A nanobody against an Enterobacterales acyl-CoA dehydrogenase

A lone methionine sat in a loop of the binding site, near strands bearing valine, leucine and isoleucine, and the rest of the surface was largely polar or charged. The target was an acyl-CoA dehydrogenase from Enterobacterales, possibly just one domain of it, and the binder was a nanobody. All structures and binding effects described here were predicted by computation, and none was measured.

Target sequence: MKLLTVLPLMILCFSAKASDFKKINGIISLYQSKNQTTFSINSSLGTTSGVCEIGGELTLIDARKGQRNRWVYSDQSSMCVVLISELDNGAMQVISKDCDKYCGVTSIGSINGTYNK

Starting nanobody: QVQLVESGGGLVQAGGSLRLSCAASGFTPPLPLQAWYRQAPGKQRELVAAIIIGFPPEYADFVKGRFTISRGNAKNTVYLQMNSLSVEDTAVYYCATIGRAPGKSARIYWGQGTQVTVSS

Residues are numbered sequentially along each chain, not by an antibody scheme. At the start, the binder's CDR1 loop lay against target I61, S74 and M79. CDR2 covered the target's aliphatic patch and reached its R64 and R70, while CDR3 met target E57, T59, S74 and Q76. Each mutant was built from the best design so far, the incumbent, and compared with it.

With K104→Q introduced in CDR3, the predicted affinity of the binder for the target held steady. The lysine had only grazed target Q76, and the glutamine found no lasting partner. Binder R100 gained a hydrogen bond to the backbone of target D75, without evident benefit. The starting design remained the incumbent.

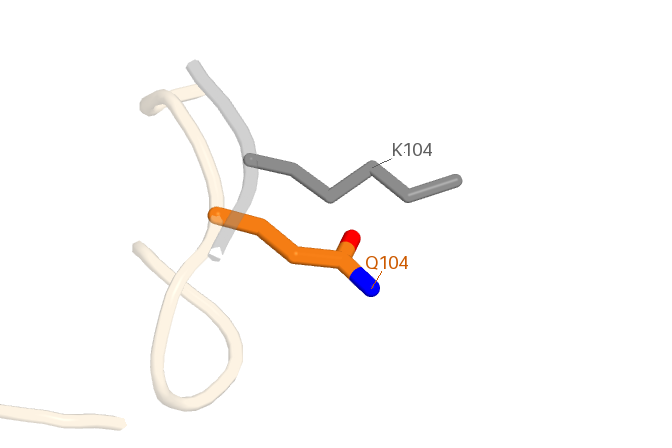
K104→Q is shown with the old side chain gray and the new one orange; target residues, blue in the close-ups, are too distant to appear here. Here and below, any dashes link polar atoms that lie close in one sampled model; a bond that most other predictions lack is treated as absent in the text.

E58→W, in CDR2, was predicted to strongly disfavor complex formation. The glutamate had rested against target R64 and formed salt bridges with R64 and R70. The mutant could not be placed reliably on the target, so its contacts are unknown. Replacing a carboxylate with a bulky neutral ring presumably deprived the arginines of their countercharge. E58 was retained.

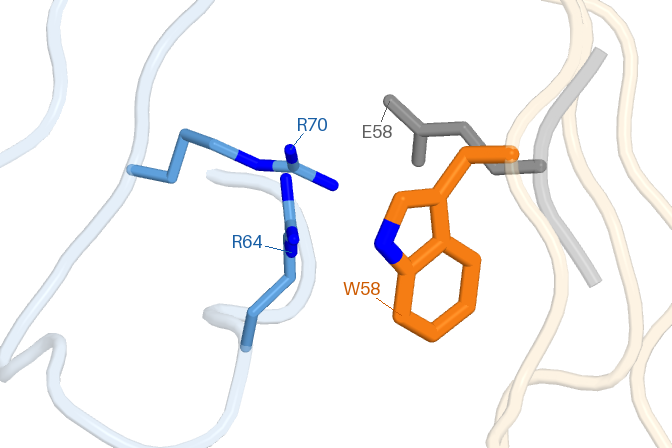
Binder E58→W is shown with target R64 and R70.

Introduced into CDR3, I98→D gave a predicted affinity that was severely compromised. The isoleucine had lain against target T59. The aspartate kept that contact, hydrogen-bonded to T59 and reached target V72, and binder I108 also met T59. In CDR2, however, I53 left target V81 and F55 left target K97. The cost of stripping water from a charge beside a valine probably outweighed the new bond, and I98 stayed.

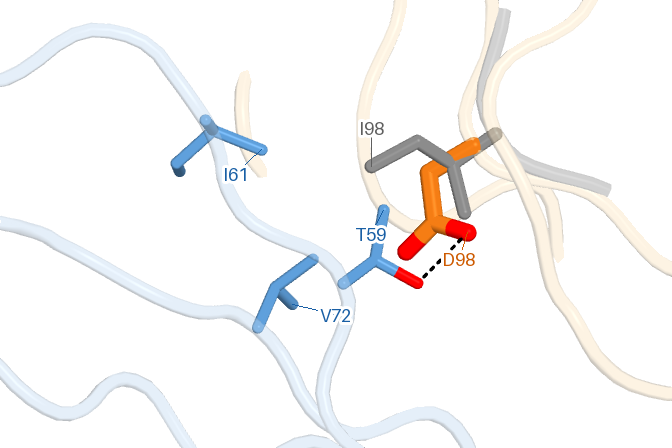
Binder I98→D is shown with target T59, I61 and V72.

Consider R100→H, also in CDR3. It helped predicted binding. The arginine had hydrogen-bonded to the backbone of target S74 and leaned on Q76. Histidine preserved both interactions, adding a bond to the S74 side chain and contact with D75. The backbones of binder G103 and K104 now bonded to target Q76, and binder I98 reached V72, although F55 lost target K97. The shorter side chain may have let CDR3 settle closer to the target. This mutant became the incumbent.

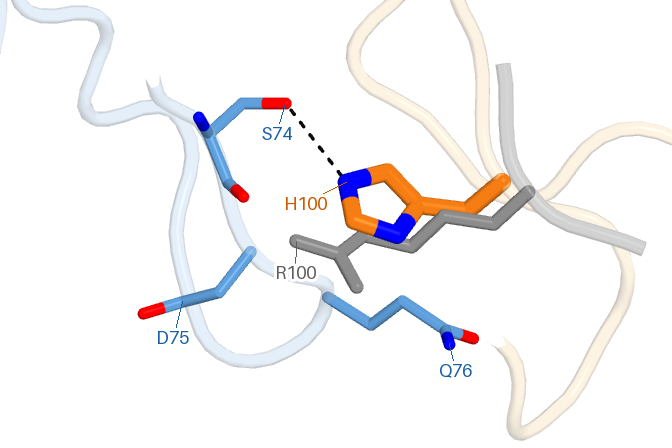
Binder R100→H is shown with target S74, D75 and Q76.

With H100→Y introduced, the computed affinity fell. Tyrosine kept the hydrogen bonds to target S74 and the contact with Q76, but lost D75. Binder F55 gained target V81, S96 and K97, whereas binder P30, P32 and I98 parted from M79, V81 and V72, respectively. The larger ring seemed to shift the way the nanobody sat, and the mutation was dropped.

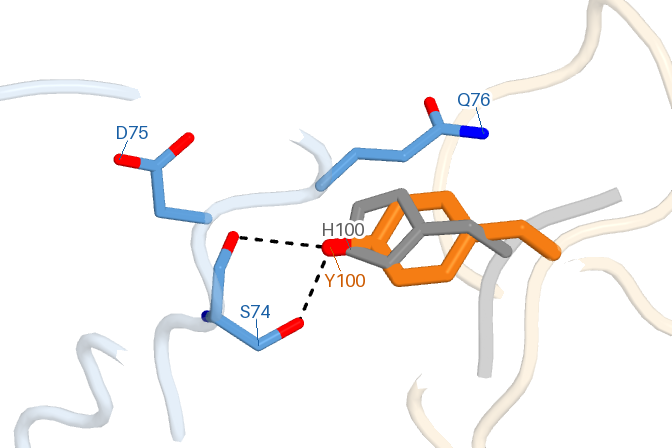
Binder H100→Y is shown with target S74, D75 and Q76.

H100→F was expected to disfavor complex formation. Phenylalanine lay against target S74, D75 and Q76, but its ring has no polar atoms, and the hydrogen bonds to S74 disappeared. So did the bond from binder G103 to target Q76. As with tyrosine, binder F55 gained contacts while P32 and I98 lost some. Aromatic character alone apparently could not replace histidine, which stayed.

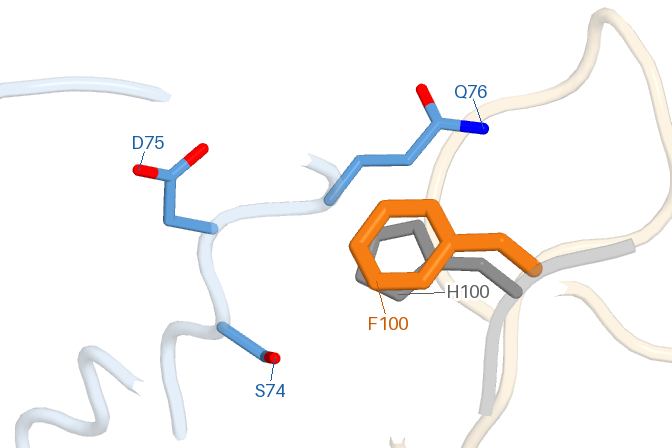
Binder H100→F is shown with target S74, D75 and Q76.

Introduced into CDR3, K104→Y gave a modelled affinity that was conserved. Lysine and tyrosine each bonded to target Q76 through the binder's main chain, which probably explains why the side chain mattered so little. The incumbent was unchanged.

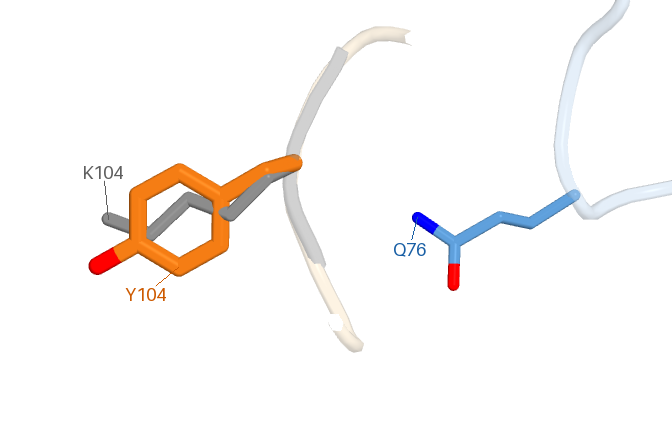
Binder K104→Y is shown with target Q76.

Take H100→T next. It hurt predicted binding. Threonine still touched target Q76 but gave up the bonds to S74 and the contact with D75. Binder G103 lost its bond to Q76 and F55 left target L83, while the backbone of binder Y59 gained a bond to target R64. A short, branched side chain probably could not span the surface that histidine covered, and H100 was kept.

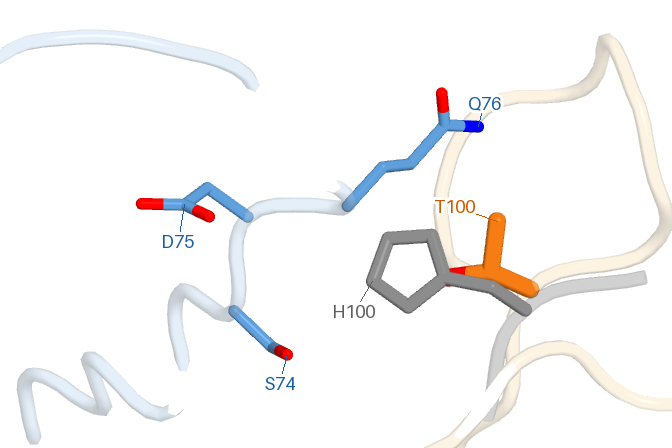
Binder H100→T is shown with target S74, D75 and Q76.

With T28→H introduced in CDR1, the predicted affinity stayed about level. The threonine had both touched and hydrogen-bonded to target Q76, whereas histidine merely touched it. The backbone of binder A101 picked up a bond to the same glutamine, perhaps balancing the loss. The mutation was not carried forward.

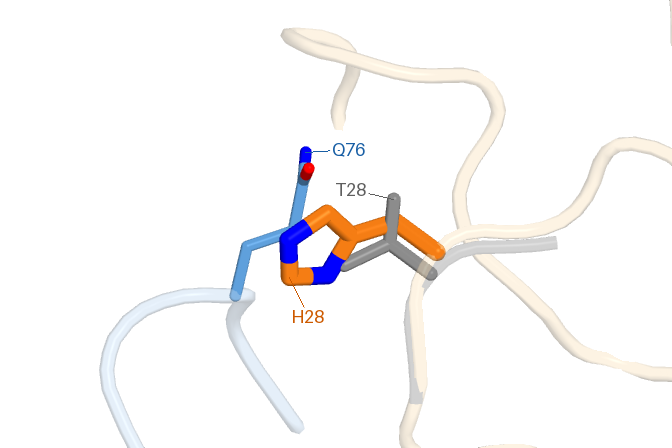
Binder T28→H is shown with target Q76.

I53→M, in CDR2, was predicted to leave complex formation essentially unaffected. Methionine kept the isoleucine's contact with target V81 and extended to M79, and binder F55 gained target S96 and K97. In exchange, binder P32 left V81 and H100 lost its hydrogen bonds to target S74. Gains and losses may have cancelled, and the incumbent stood.

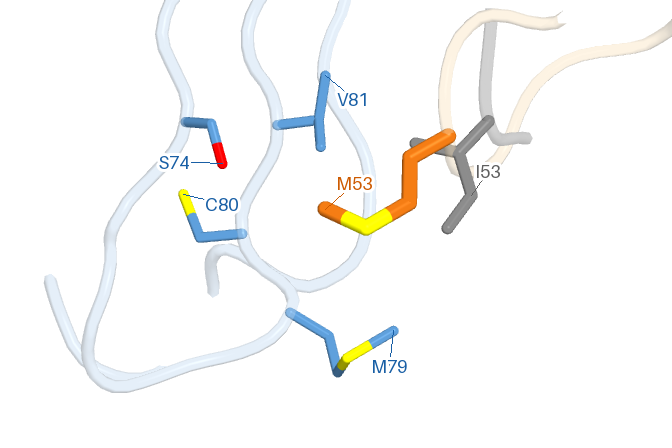
Binder I53→M is shown with target S74, M79, C80 and V81.

Introduced into CDR1, P32→T gave a computed affinity that was improved. Proline had rested on target S74 and V81; threonine rested on V72 and S74 and hydrogen-bonded to the serine. With both a methyl and a hydroxyl group, it plausibly suited a spot where valine and serine lay side by side. Binder H100 traded its bonds to S74 for simple contact, and G103 lost its bond to target Q76, while binder L47 and F55 gained target D62 and K97, respectively. P32→T/R100→H became the incumbent.

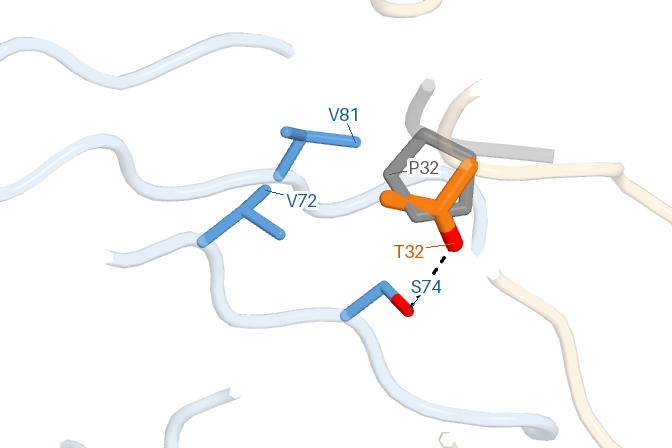
Binder P32→T is shown with target V72, S74 and V81.

Consider I108→T, in CDR3. It made no clear difference to predicted binding. Both side chains only brushed target T59, suggesting a position at the margin of the interface. Binder H100 lost contact with target D75 at no apparent cost. I108 was retained.

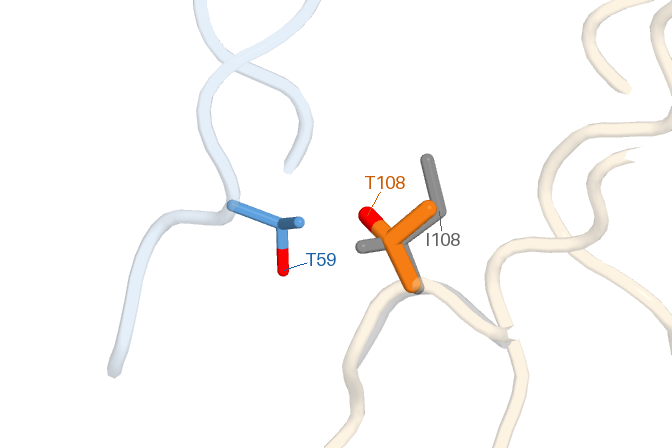
Binder I108→T is shown with target T59.

With S105→N introduced in CDR3, the modelled affinity held steady. Serine and asparagine can each donate a hydrogen bond to a carboxylate, and each bonded to target E57. Binder H100 again slipped away from target D75. The exchange offered no advantage and was set aside.

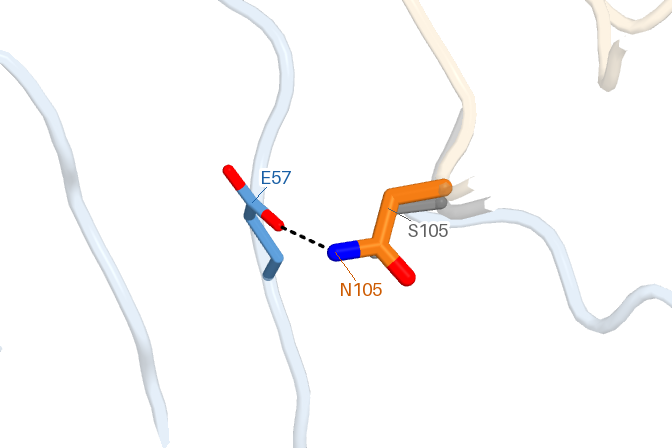
Binder S105→N is shown with target E57.

F55→V, in CDR2, was predicted to disfavor complex formation. The phenyl ring had spread over target V81, L83, I95 and K97, whereas valine scarcely reached L83 and I95. Binder P29, T32 and I53 found new contacts with target M79, V81 and K97, respectively, but L47 left target D62 and S105 lost its bond to target E57. Valine, though hydrophobic, was probably too small to cover the patch. F55 stayed.

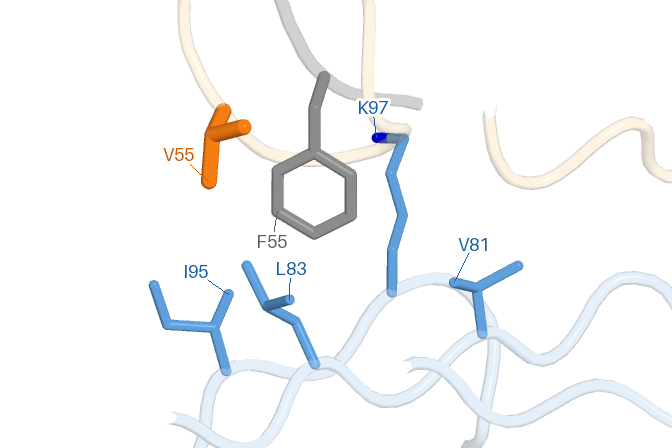
Binder F55→V is shown with target V81, L83, I95 and K97.

Introduced into CDR2, I53→R gave a predicted affinity that was improved. In this incumbent the isoleucine lay against target M79. Arginine instead hydrogen-bonded to the M79 backbone and lay against V81. Its aliphatic stem can cover a nonpolar surface while its tip reaches a carbonyl. Methionine had offered length without benefit, albeit in an earlier incumbent, so the polar bond was a plausible source of the gain. The mutation joined P32→T/R100→H in the new incumbent.

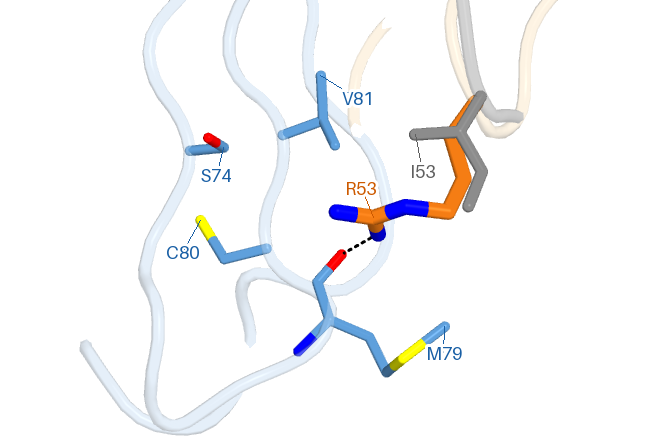
Binder I53→R is shown with target S74, M79, C80 and V81.

Turn now to P30→W, in CDR1. It left predicted binding much as it was. Proline had touched target M79, and tryptophan covered S77 and S78 as well, while binder G103 regained its backbone bond to target Q76. The contacts did not explain why this wider footprint brought no gain. P30 was kept.

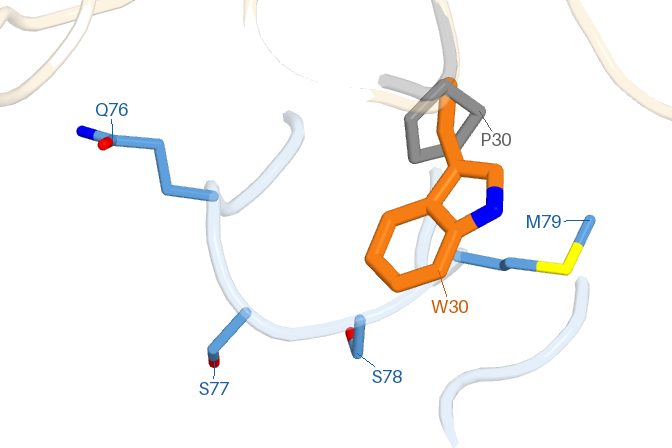
Binder P30→W is shown with target Q76, S77, S78 and M79.

With G103→S introduced in CDR3, the computed affinity hardly moved. Glycine and serine both just skimmed target Q76, and no other contact changed. The loop seemed to have room for a small side chain but no use for it, so the incumbent stood.

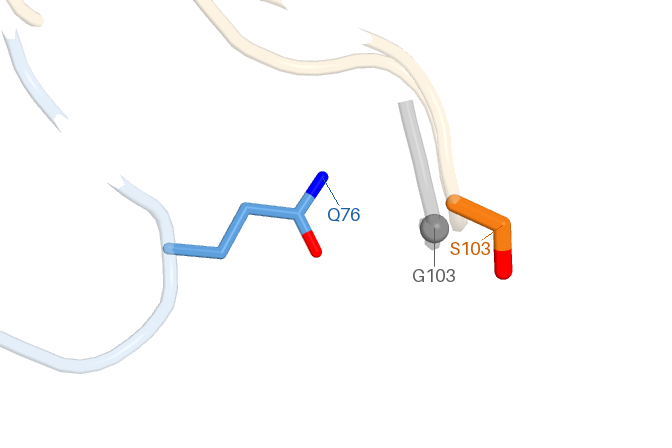
Binder G103→S is shown with target Q76.

K104→Q, now made in the CDR3 of the triple mutant, was expected to leave complex formation unaffected. The lysine had only a glancing contact with target Q76, while the glutamine bonded to it through the binder's backbone. Once again the side chain itself appeared to contribute little, and K104 remained.

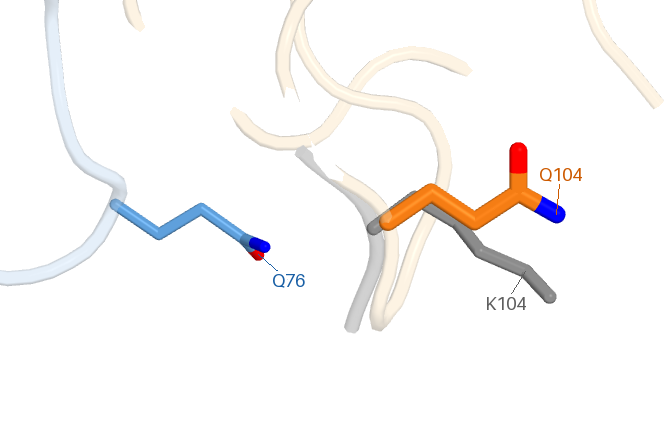
Binder K104→Q is shown with target Q76.

Introduced into CDR3, I108→N gave a predicted affinity that was conserved. The isoleucine's faint contact with target T59 vanished, and asparagine made no persistent contact in its place. As with threonine, this suggested a peripheral position. The mutation was not adopted.

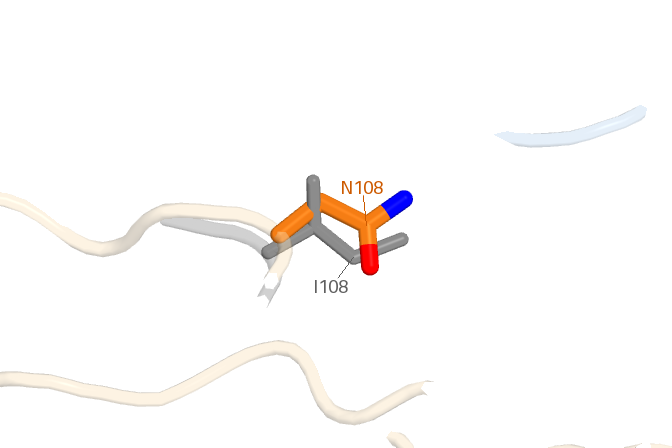
Binder I108→N is shown with no target residue near enough to be drawn.

The best design overall was therefore P32→T/I53→R/R100→H, with one mutation in each CDR. It was predicted to bind far better than the starting nanobody, and its interface was modelled with confidence.

Final nanobody: QVQLVESGGGLVQAGGSLRLSCAASGFTPPLTLQAWYRQAPGKQRELVAAIIRGFPPEYADFVKGRFTISRGNAKNTVYLQMNSLSVEDTAVYYCATIGHAPGKSARIYWGQGTQVTVSS

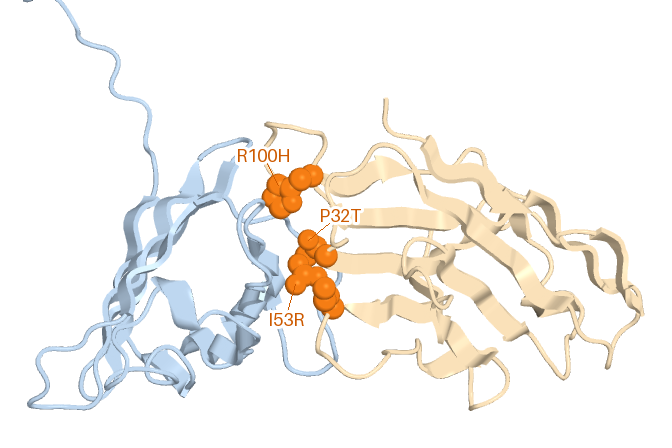
The whole final complex is shown with the target pale blue, the binder pale orange and the side chains of P32→T/I53→R/R100→H as orange spheres.

The predictions favored a binder that matched each part of this mixed surface. Opposite target R64 and R70 they favored the acidic E58, and over the patch of target V81, L83 and I95, the broad ring of F55. Beside target T59, the nonpolar I98 did far better than an acid. Along target S74 to Q76, histidine at binder position 100 outperformed arginine, tyrosine, phenylalanine and threonine, probably through size and polarity together, since its hydrogen bonds came and went without a matching change in outcome. Positions 32 and 53 rewarded side chains that combined packing with a hydrogen bond: threonine against target V72 and S74, and arginine against V81 and the M79 backbone. The framework also took part, with binder Y37 and L47 on target D62 and binder D61 paired with target K65, although these positions were not varied.

The changes to avoid, according to the predictions, were above all a bulky neutral residue in place of binder E58 and a negative charge at 98, followed by a small side chain at 55 and the replacements tried for H100. The substitutions tried at binder positions 28, 30, 103, 104, 105 and 108 were tolerated but brought no predicted gain, even when they added contact with the target.